User: The target is ribosomal protein S11 from Nemaliophycidae: MQFQNKKIGVVFVLFTANNTFYSLTNFKGEVLFSISAGSQRTKNLKKIVSSTIYITVLKLAKYLQVKKFTHIHVKMKGLSKTKKLIIKAFYYVGLEVLTLQDITSFPHNGCRKKGVRRI

The starting design is an 88-residue minibinder: SDEDEEELYRWIARDPVNGRLLNQILDFLREEAAKYGISEDDVRLVRRIVIAAAGINLMQGRTMEEIYDQMVEIIRQAVQVIRELANQ

Predicted structure:
């Protein structure tokens, strides 16, 4: 068995109130490619709830193919009801996803009890 | 994966009306691909997207009739993206 040459990238997905940002980086953290799936355009986009997501995922997949990336790690940050749609879109497009992490919480935020608890 | 895509296609097509409409949508993809010279690899990528989008919308309780124009629009946008990338 021979080890296959792998080119591994990191796809960062950032959800904001009005947009979703995608960036591809190498292991050094250098941004190689970025795109955004803009905010609402028309009411019809709500009916095609996933069309912008799927088009953006297609653009990512094509970029990865052209640059000969074989595998990706995906890191998602922020709150969005579309996270599951994006995960499914990656899966169905056949992107080779090694890991999928939700990094919305700040793991290095200091695990301290500074907040006042309610109830 | 190819197996998950084919499973989803068959799940959609178990309803004869949905299967016929999906095949009409996929025939449109083939026509657009021929018109603009889209590679077979890119056609496979767009097919995966269309089947995934159709399946998810159906699981959410929409009908294929309701989403037909949306699936056609996904194809138009996807072909445009592929053409734009080819020009870079």
């Amino acid at each position: 068995m021979q080890f296959q040459n792998k080119k591994i990238g990191v796809v960062f997905v950032l959800f904001t109130a009005n947009n979703t940002f995608y960036s591809l980086t190498n292991f050094k953290g250098e941004v190689l490619f970025s795109i955004s799936a803009g905010s609402q355009r028309t009411k019809n986009l709500k009916k095609i709830v996933s069309s912008t997501i799927y088009i953006t995922v297609l653009k990512l997949a094509k970029y990865l193919q052209v640059k000969k990336f074989t595998h990706i790690h995906v890191k998602m940050k922020g709150l969005s009801k579309t996270k599951k749609l994006i995960i499914k879109a990656f899966y169905y497009v056949g992107l080779e996803v090694l890991t999928l992490q939700d990094i919305t919480s700040f793991p290095h935020n200091g695990c301290r009890k500074k907040g006042v608890r309610r109830i | 994966s190819d197996e998950d895509e084919e499973e989803l296609y068959r799940w959609i097509a178990r309803d004869p009306v949905n299967g016929r409409l999906l095949n009409q949508i996929l025939d449109f993809l083939r026509e657009e691909a021929a018109k603009y010279g889209i590679s077979e690899d890119d056609v496979r990528l767009v097919r995966r997207i269309v089947i995934a989008a159709a399946g998810i919308n159906l699981m959410q309780g929409r009908t294929m009739e309701e989403i037909y124009d949306q699936m056609v629009e996904i194809i138009r946008q996807a072909v445009q993206v592929i053409r734009e990338l080819a020009n870079q």

Expert: All structures and binding outcomes here are computed predictions, not measurements.

User: Val46, in the binder's helix 3, has no consistent contact with the target. What verdict would you give V46I?

Expert: Unfavourable; predicted binding goes down. The variant has no reliably modelled pose, so contacts cannot explain the cost of the extra methyl group. The starting design remains the current lead.

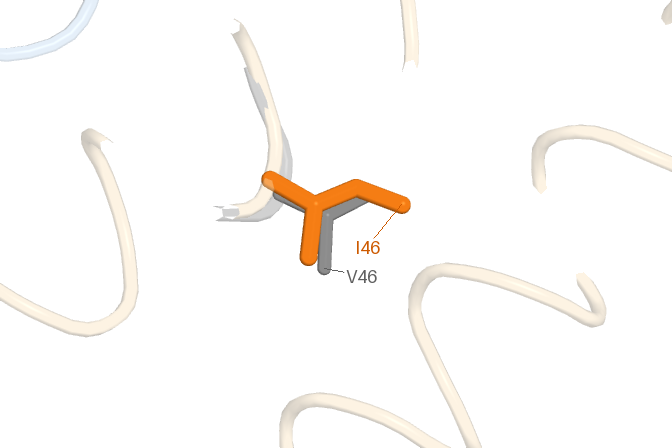
V46I, with the old side chain gray and the new one orange; target residues, blue in other close-ups, are too distant to appear. Only one of the repeated predictions is pictured each time, with dashes for its possible hydrogen bonds; the discussion ignores those that don't recur across predictions.

User: Ala78 in helix 4 grazes the target's Ile55 and Leu58. Is A78Y better, worse, or the same as the current lead?

Expert: Far worse, in the prediction, and no dependable bound arrangement emerges. A tyrosine ring may be too bulky for the space between helix 4 and the target.

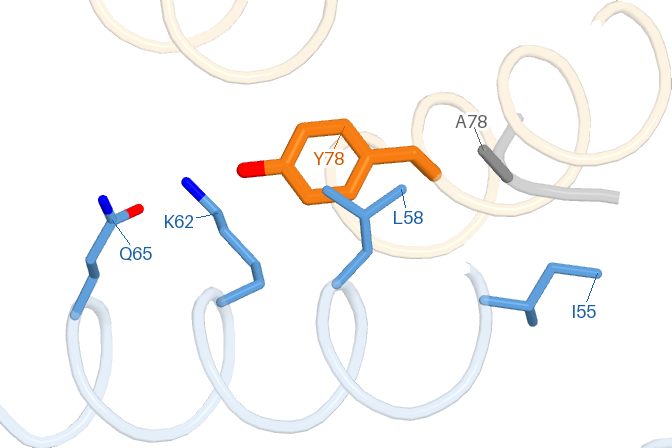
A78Y beside target residues Ile55, Leu58, Lys62 and Gln65.

User: Gln70 in helix 4 rests against the target's Lys47 and Ile48 and hydrogen-bonds to the Lys47 backbone. Which direction does binding move with Q70I?

Expert: Downward, as modelled, with the pose left uncertain. Isoleucine's side chain cannot form that hydrogen bond, which may account for the loss.

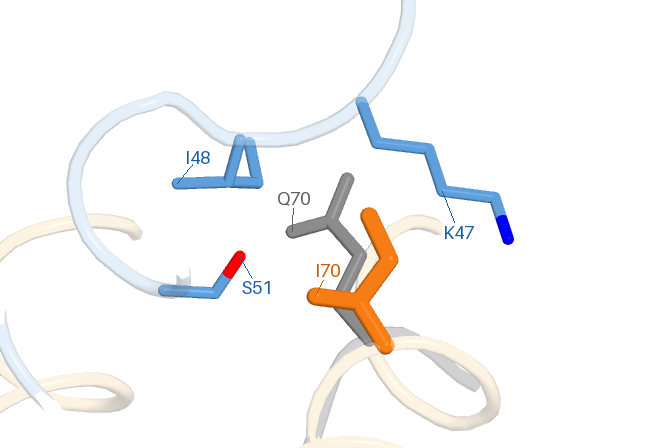
Q70I beside target residues Lys47, Ile48 and Ser51.

User: The binder's Leu85, also in helix 4, lies against the target's Lys62. Quick sanity check on L85D: gain, loss, or wash?

Expert: A large predicted loss, with no trustworthy pose. An acid beside a lysine looks attractive, but lysine also has a long hydrocarbon stem, which leucine probably covers better than a short, charged aspartate does.

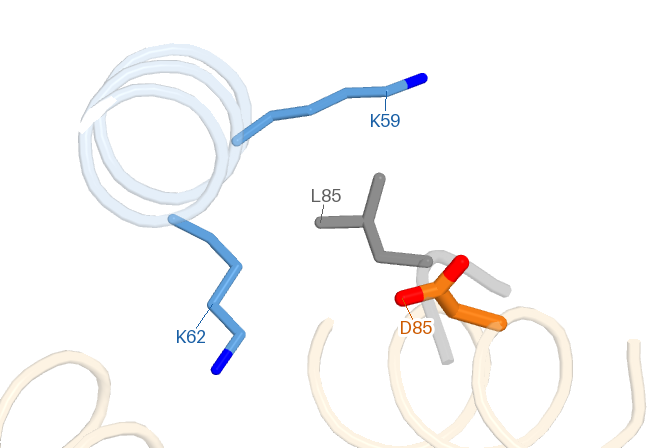
L85D laid onto the earlier design's pose, with target residues Lys59 and Lys62.

User: Glutamate could reach farther toward that same lysine. Does binding get worse or better with L85E?

Expert: Much worse, the prediction says, and the placement is again uncertain. Both acids fare badly, suggesting that this position needs nonpolar character more than reach.

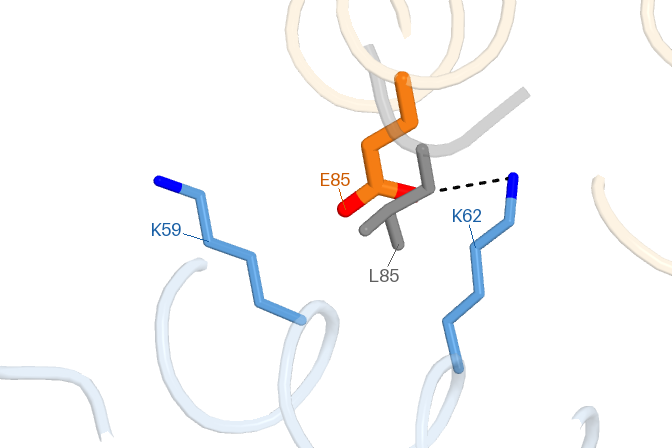
L85E near the target's Lys59 and Lys62.

User: Arg62, in a binder loop, touches the target's Lys47. What is your verdict on R62E?

Expert: Unfavourable; computed binding goes down, and there is no reliable pose to inspect. Glutamate may fail to replace arginine's contact, despite a charge that complements lysine. The starting design is still the current lead.

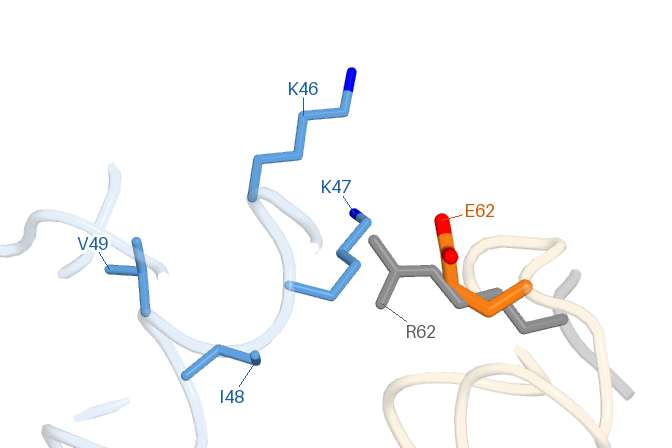
R62E with target residues Lys46, Lys47, Ile48 and Val49.

User: Glu5 in helix 1 makes no lasting target contact. Is E5A better, worse, or the same?

Expert: Far better, as predicted, so E5A becomes the current lead. Ala5 only brushes the target's Tyr92, which hardly explains so large a gain. Alanine favours helices, and removing a charge from this acidic stretch may also help helix 1 settle against the target.

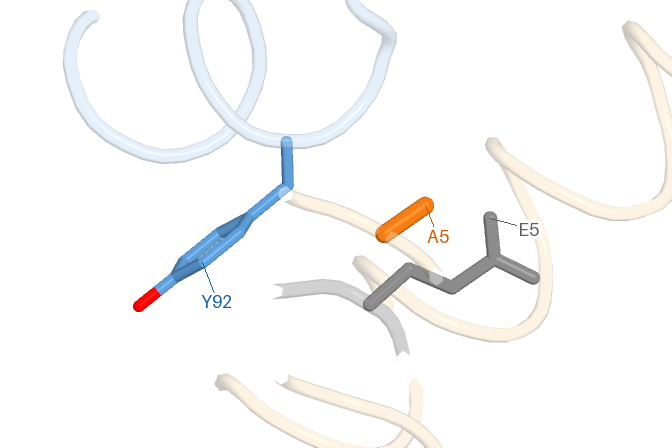
E5A near the target's Tyr92.

User: In this new lead, Val81 in helix 4 sits against the target's Leu58 and Lys59. Which way does binding move with V81S?

Expert: Sharply downward in the prediction, with no well-defined pose. Serine is smaller and polar, so it probably cannot cover the leucine and the lysine stem as valine does.

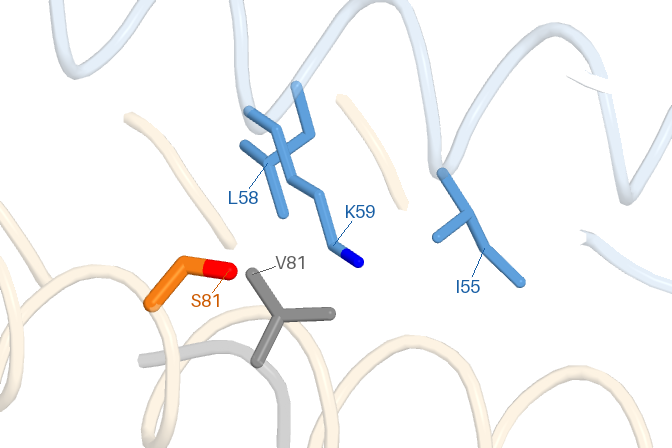
V81S beside target residues Ile55, Leu58 and Lys59.

User: V81D puts an acid at that same spot, by the target's Leu58 and Lys59. Gain, loss, or wash?

Expert: A heavy predicted loss, again without a dependable pose. Burying a charge against leucine probably costs more than pairing with lysine could repay. Both mutations point to a need for a nonpolar side chain, and Val81 stays.

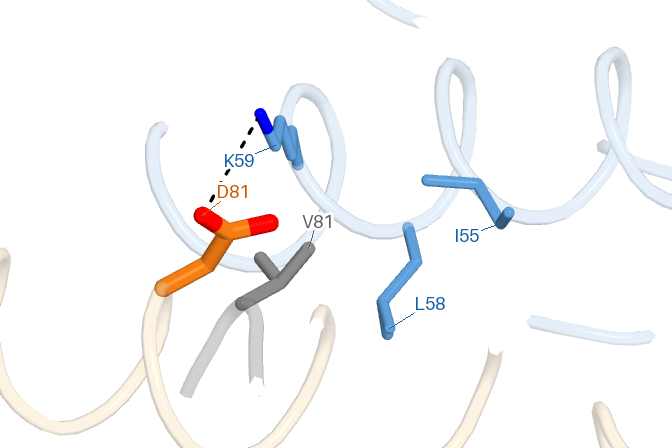
V81D beside target residues Ile55, Leu58 and Lys59.

User: Glu7 in helix 1 has no regular partner on the target. Does binding get worse or better with E7R?

Expert: Better, according to the prediction. Arg7 has no regular partner either, but elsewhere the binder's Ile56 now meets target Ala89, and its Gln60 meets target Leu85. The effect seems indirect, perhaps through less charge repulsion within helix 1. The current lead is now E5A/E7R.

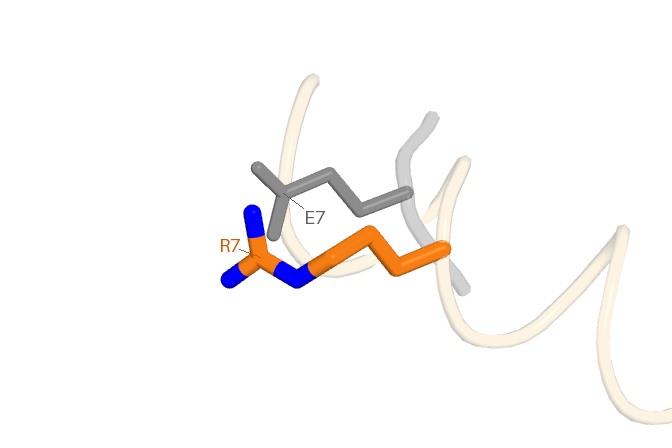
E7R, with no target residue near enough to be drawn.

User: Ile49 in helix 3 nestles among the target's Tyr54, Val57, Leu58 and Val93. What verdict would you give I49V?

Expert: Favourable; predicted binding goes up. Valine gives up Val57 but keeps the other partners, and the binder's Ser1 gains hydrogen bonds from its backbone to the target's Gly94 backbone and to Glu96. A slightly smaller branched side chain may let the helix seat more comfortably. The current lead becomes E5A/E7R/I49V.

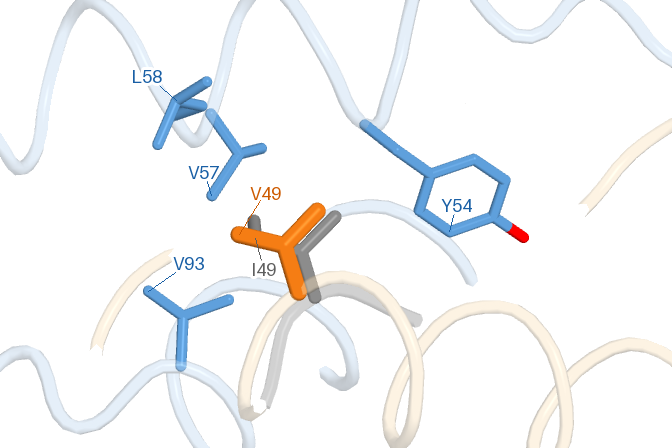
I49V among target residues Tyr54, Val57, Leu58 and Val93.

User: Ile74 in helix 4 presses on the target's Ser51 and Tyr54. Is I74A better, worse, or the same as the current lead?

Expert: Far worse, as modelled. The binder shifts, and Ala74 touches target Ile55 instead. New contacts form, including binder Asp42 against target Lys62, but the Ser1 hydrogen bonds disappear. Isoleucine's bulk probably helps hold helix 4 in position.

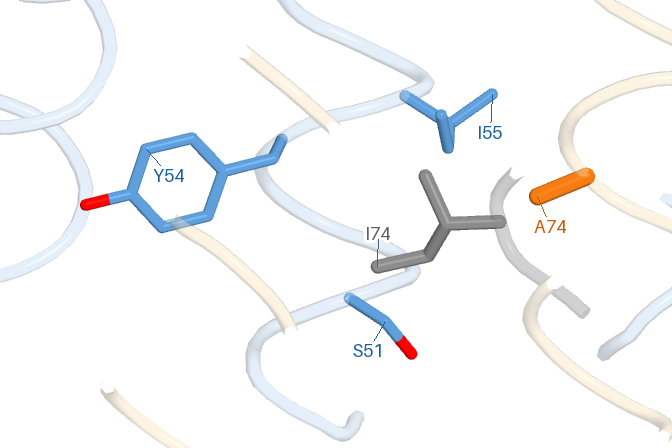
I74A with target residues Ser51, Tyr54 and Ile55.

User: In the current lead, the binder's Arg62 has no persistent target contact. Which direction does binding move with R62E here?

Expert: Nowhere; predicted binding stays about flat, and Arg62 is kept. Glu62 does not engage the target either. This mutation scores worse in the starting design, where arginine touches target Lys47, so its cost may depend on having a contact to lose.

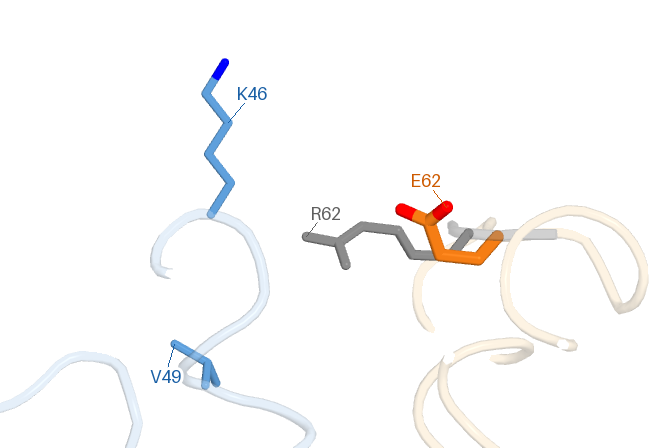
R62E with the target's Lys46 and Val49.

User: Ala52 in helix 3 lies against the target's Tyr92. Quick check on A52Y: gain, loss, or wash?

Expert: A large computed loss. Tyr52 reaches the target's Tyr54, Lys88, Ala89 and Tyr92 and hydrogen-bonds to the backbone of target Leu85. However, the binder's Ser1 bonds vanish and its Leu45 trades target Ala61 for Val93. The ring may act as a wedge, adding local contacts while disturbing the wider fit.

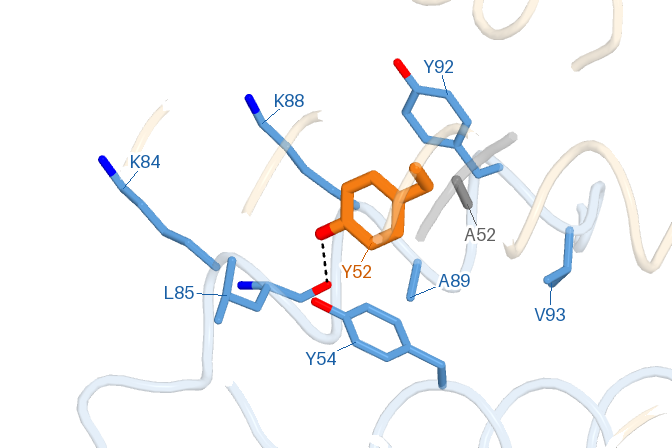
A52Y among target residues including Tyr54, Leu85, Lys88, Ala89 and Tyr92.

User: Asp41 in helix 3 just skims the target's Gln65. Does binding get worse or better with D41Q?

Expert: Most likely neither, going by the prediction. Gln41 makes fuller contact with Gln65, but this polar contact at the rim probably adds little. The current lead is unchanged.

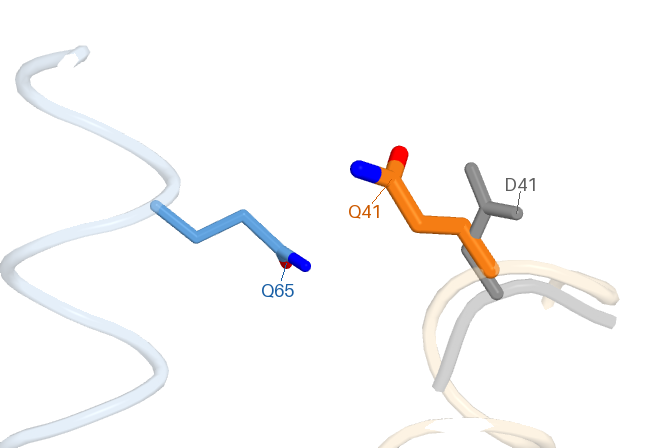
D41Q next to the target's Gln65.

User: Leu45 in helix 3 fits against the target's Leu58, Ala61 and Lys62. What is the verdict on L45Q?

Expert: Strongly unfavourable; predicted binding drops steeply. Gln45 keeps Leu58, touches target Val93 and hydrogen-bonds to its backbone, but leaves Ala61 and Lys62. The binder's Ser1 bonds go too. New hydrogen bonds, here and elsewhere, apparently cannot make up for placing a polar amide on a hydrophobic patch.

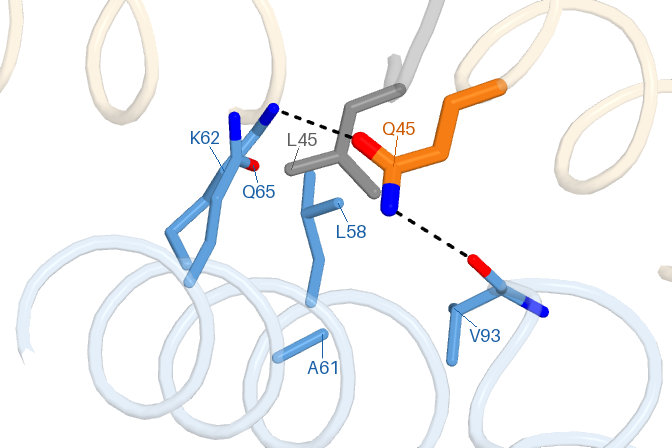
L45Q with target residues Leu58, Ala61, Lys62, Gln65 and Val93.

User: Ala53 in helix 3 touches the target's Tyr54. Is A53W better, worse, or the same?

Expert: Worse, by the prediction. Trp53 spreads over the target's Ile48, Val49, Ser51 and Tyr54, and both it and binder Asn57 hydrogen-bond to the backbone of target Val49. Meanwhile the binder loses its Ser1 bonds and the contact between its Ile56 and target Ala89. Making room for tryptophan probably compromises the fit elsewhere.

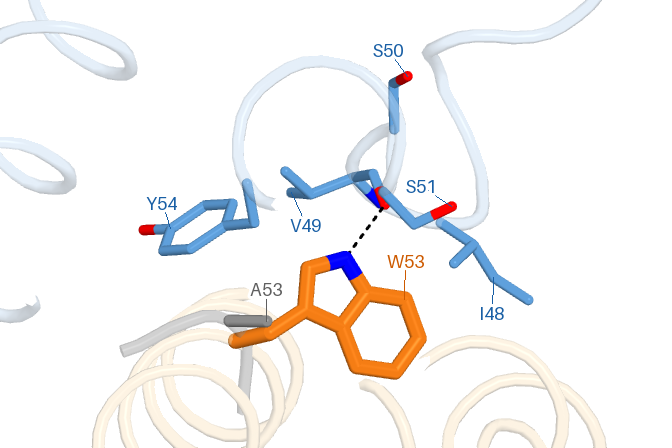
A53W with target residues Ile48, Val49, Ser50, Ser51 and Tyr54.

User: Asp4, near the start of helix 1, leans on the target's Tyr92. Which direction does binding move with D4P?

Expert: Upward, as computed. Pro4 lies against both Tyr91 and Tyr92 of the target. The binder's Arg7 now hydrogen-bonds to Tyr91 and its Ile82 meets target Lys62, although the Ser1 bonds are lost, so those are evidently dispensable. Proline is well tolerated in a helix's first turn, and its ring probably suits the aromatic surfaces. D4P joins the current lead.

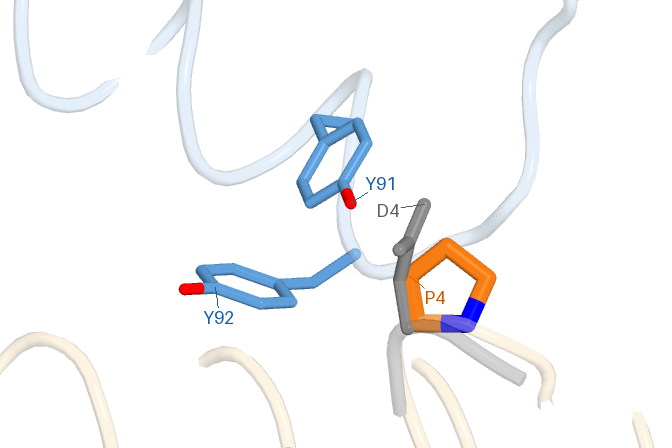
D4P beside the target's Tyr91 and Tyr92.

User: Asn57 in helix 3 lightly contacts the target's Ser50 and Tyr54. Is N57L a gain, a loss, or a wash?

Expert: A large predicted loss. Leu57 finds no stable partner, and the binder moves. Helix 3 picks up other contacts, but Pro4 and Arg7 lose target Tyr91, and binder Leu8 loses target Tyr92. Asparagine's faint contacts do not explain why the pose changes.

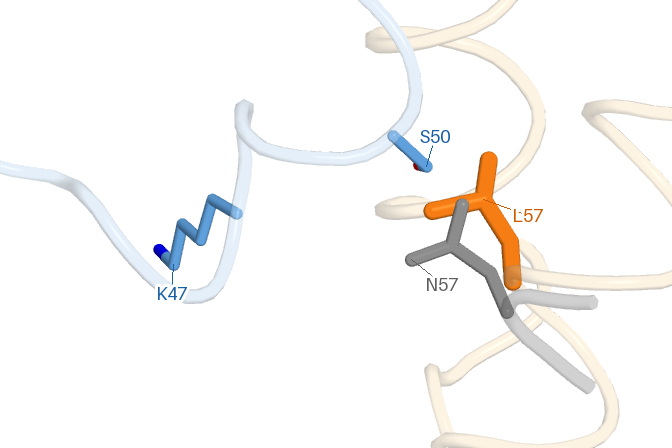
N57L, with the old binder laid onto the new pose, near target residues Lys47 and Ser50.

User: Which design is best overall?

Expert: D4P/E5A/E7R/I49V, which has a confidently modelled interface and is predicted to bind far better than the start. Its sequence is: SDEPAERLYRWIARDPVNGRLLNQILDFLREEAAKYGISEDDVRLVRRVVIAAAGINLMQGRTMEEIYDQMVEIIRQAVQVIRELANQ

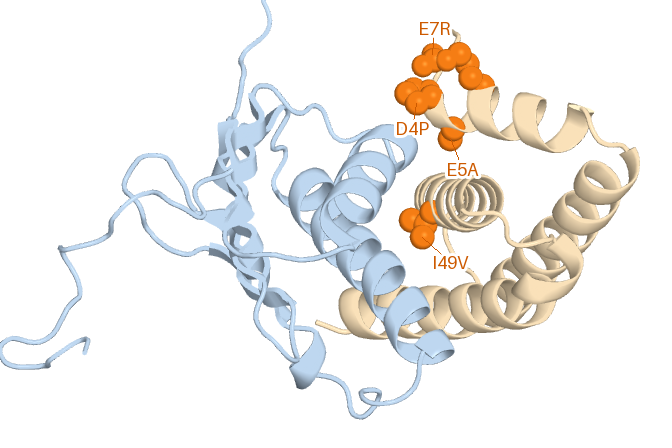
The whole final complex, with the target pale blue, the binder pale orange and the side chains changed by D4P/E5A/E7R/I49V as orange spheres.

User: What does this target want from a binder?

Expert: The predictions favour medium-sized nonpolar side chains along the target's helical face. From binder helix 3, Leu45, Val49 and Ile56 cover a patch that includes the target's Tyr54, Leu58, Tyr92 and Val93. From helix 4, Ile74, Val81 and Leu85 follow the target helix from Ser51 to Lys62.

Around that core, the modelled binder uses polar links: Asp42 forms a salt bridge with target Lys62, Arg48 hydrogen-bonds to the backbone of target Val93, and Gln70 to target Ser50. Near the target's Tyr91 and Tyr92, the predictions prefer a less acidic helix 1 carrying Pro4, Ala5 and Arg7.

They also favour keeping the binder's Asn57 and its small alanines at 52, 53 and 78, where large aromatic rings fare worse. They argue against polar or acidic replacements at binder positions 45, 81 and 85, even beside a lysine, against trimming Ile74 to alanine, and against isoleucine at 46 or 70.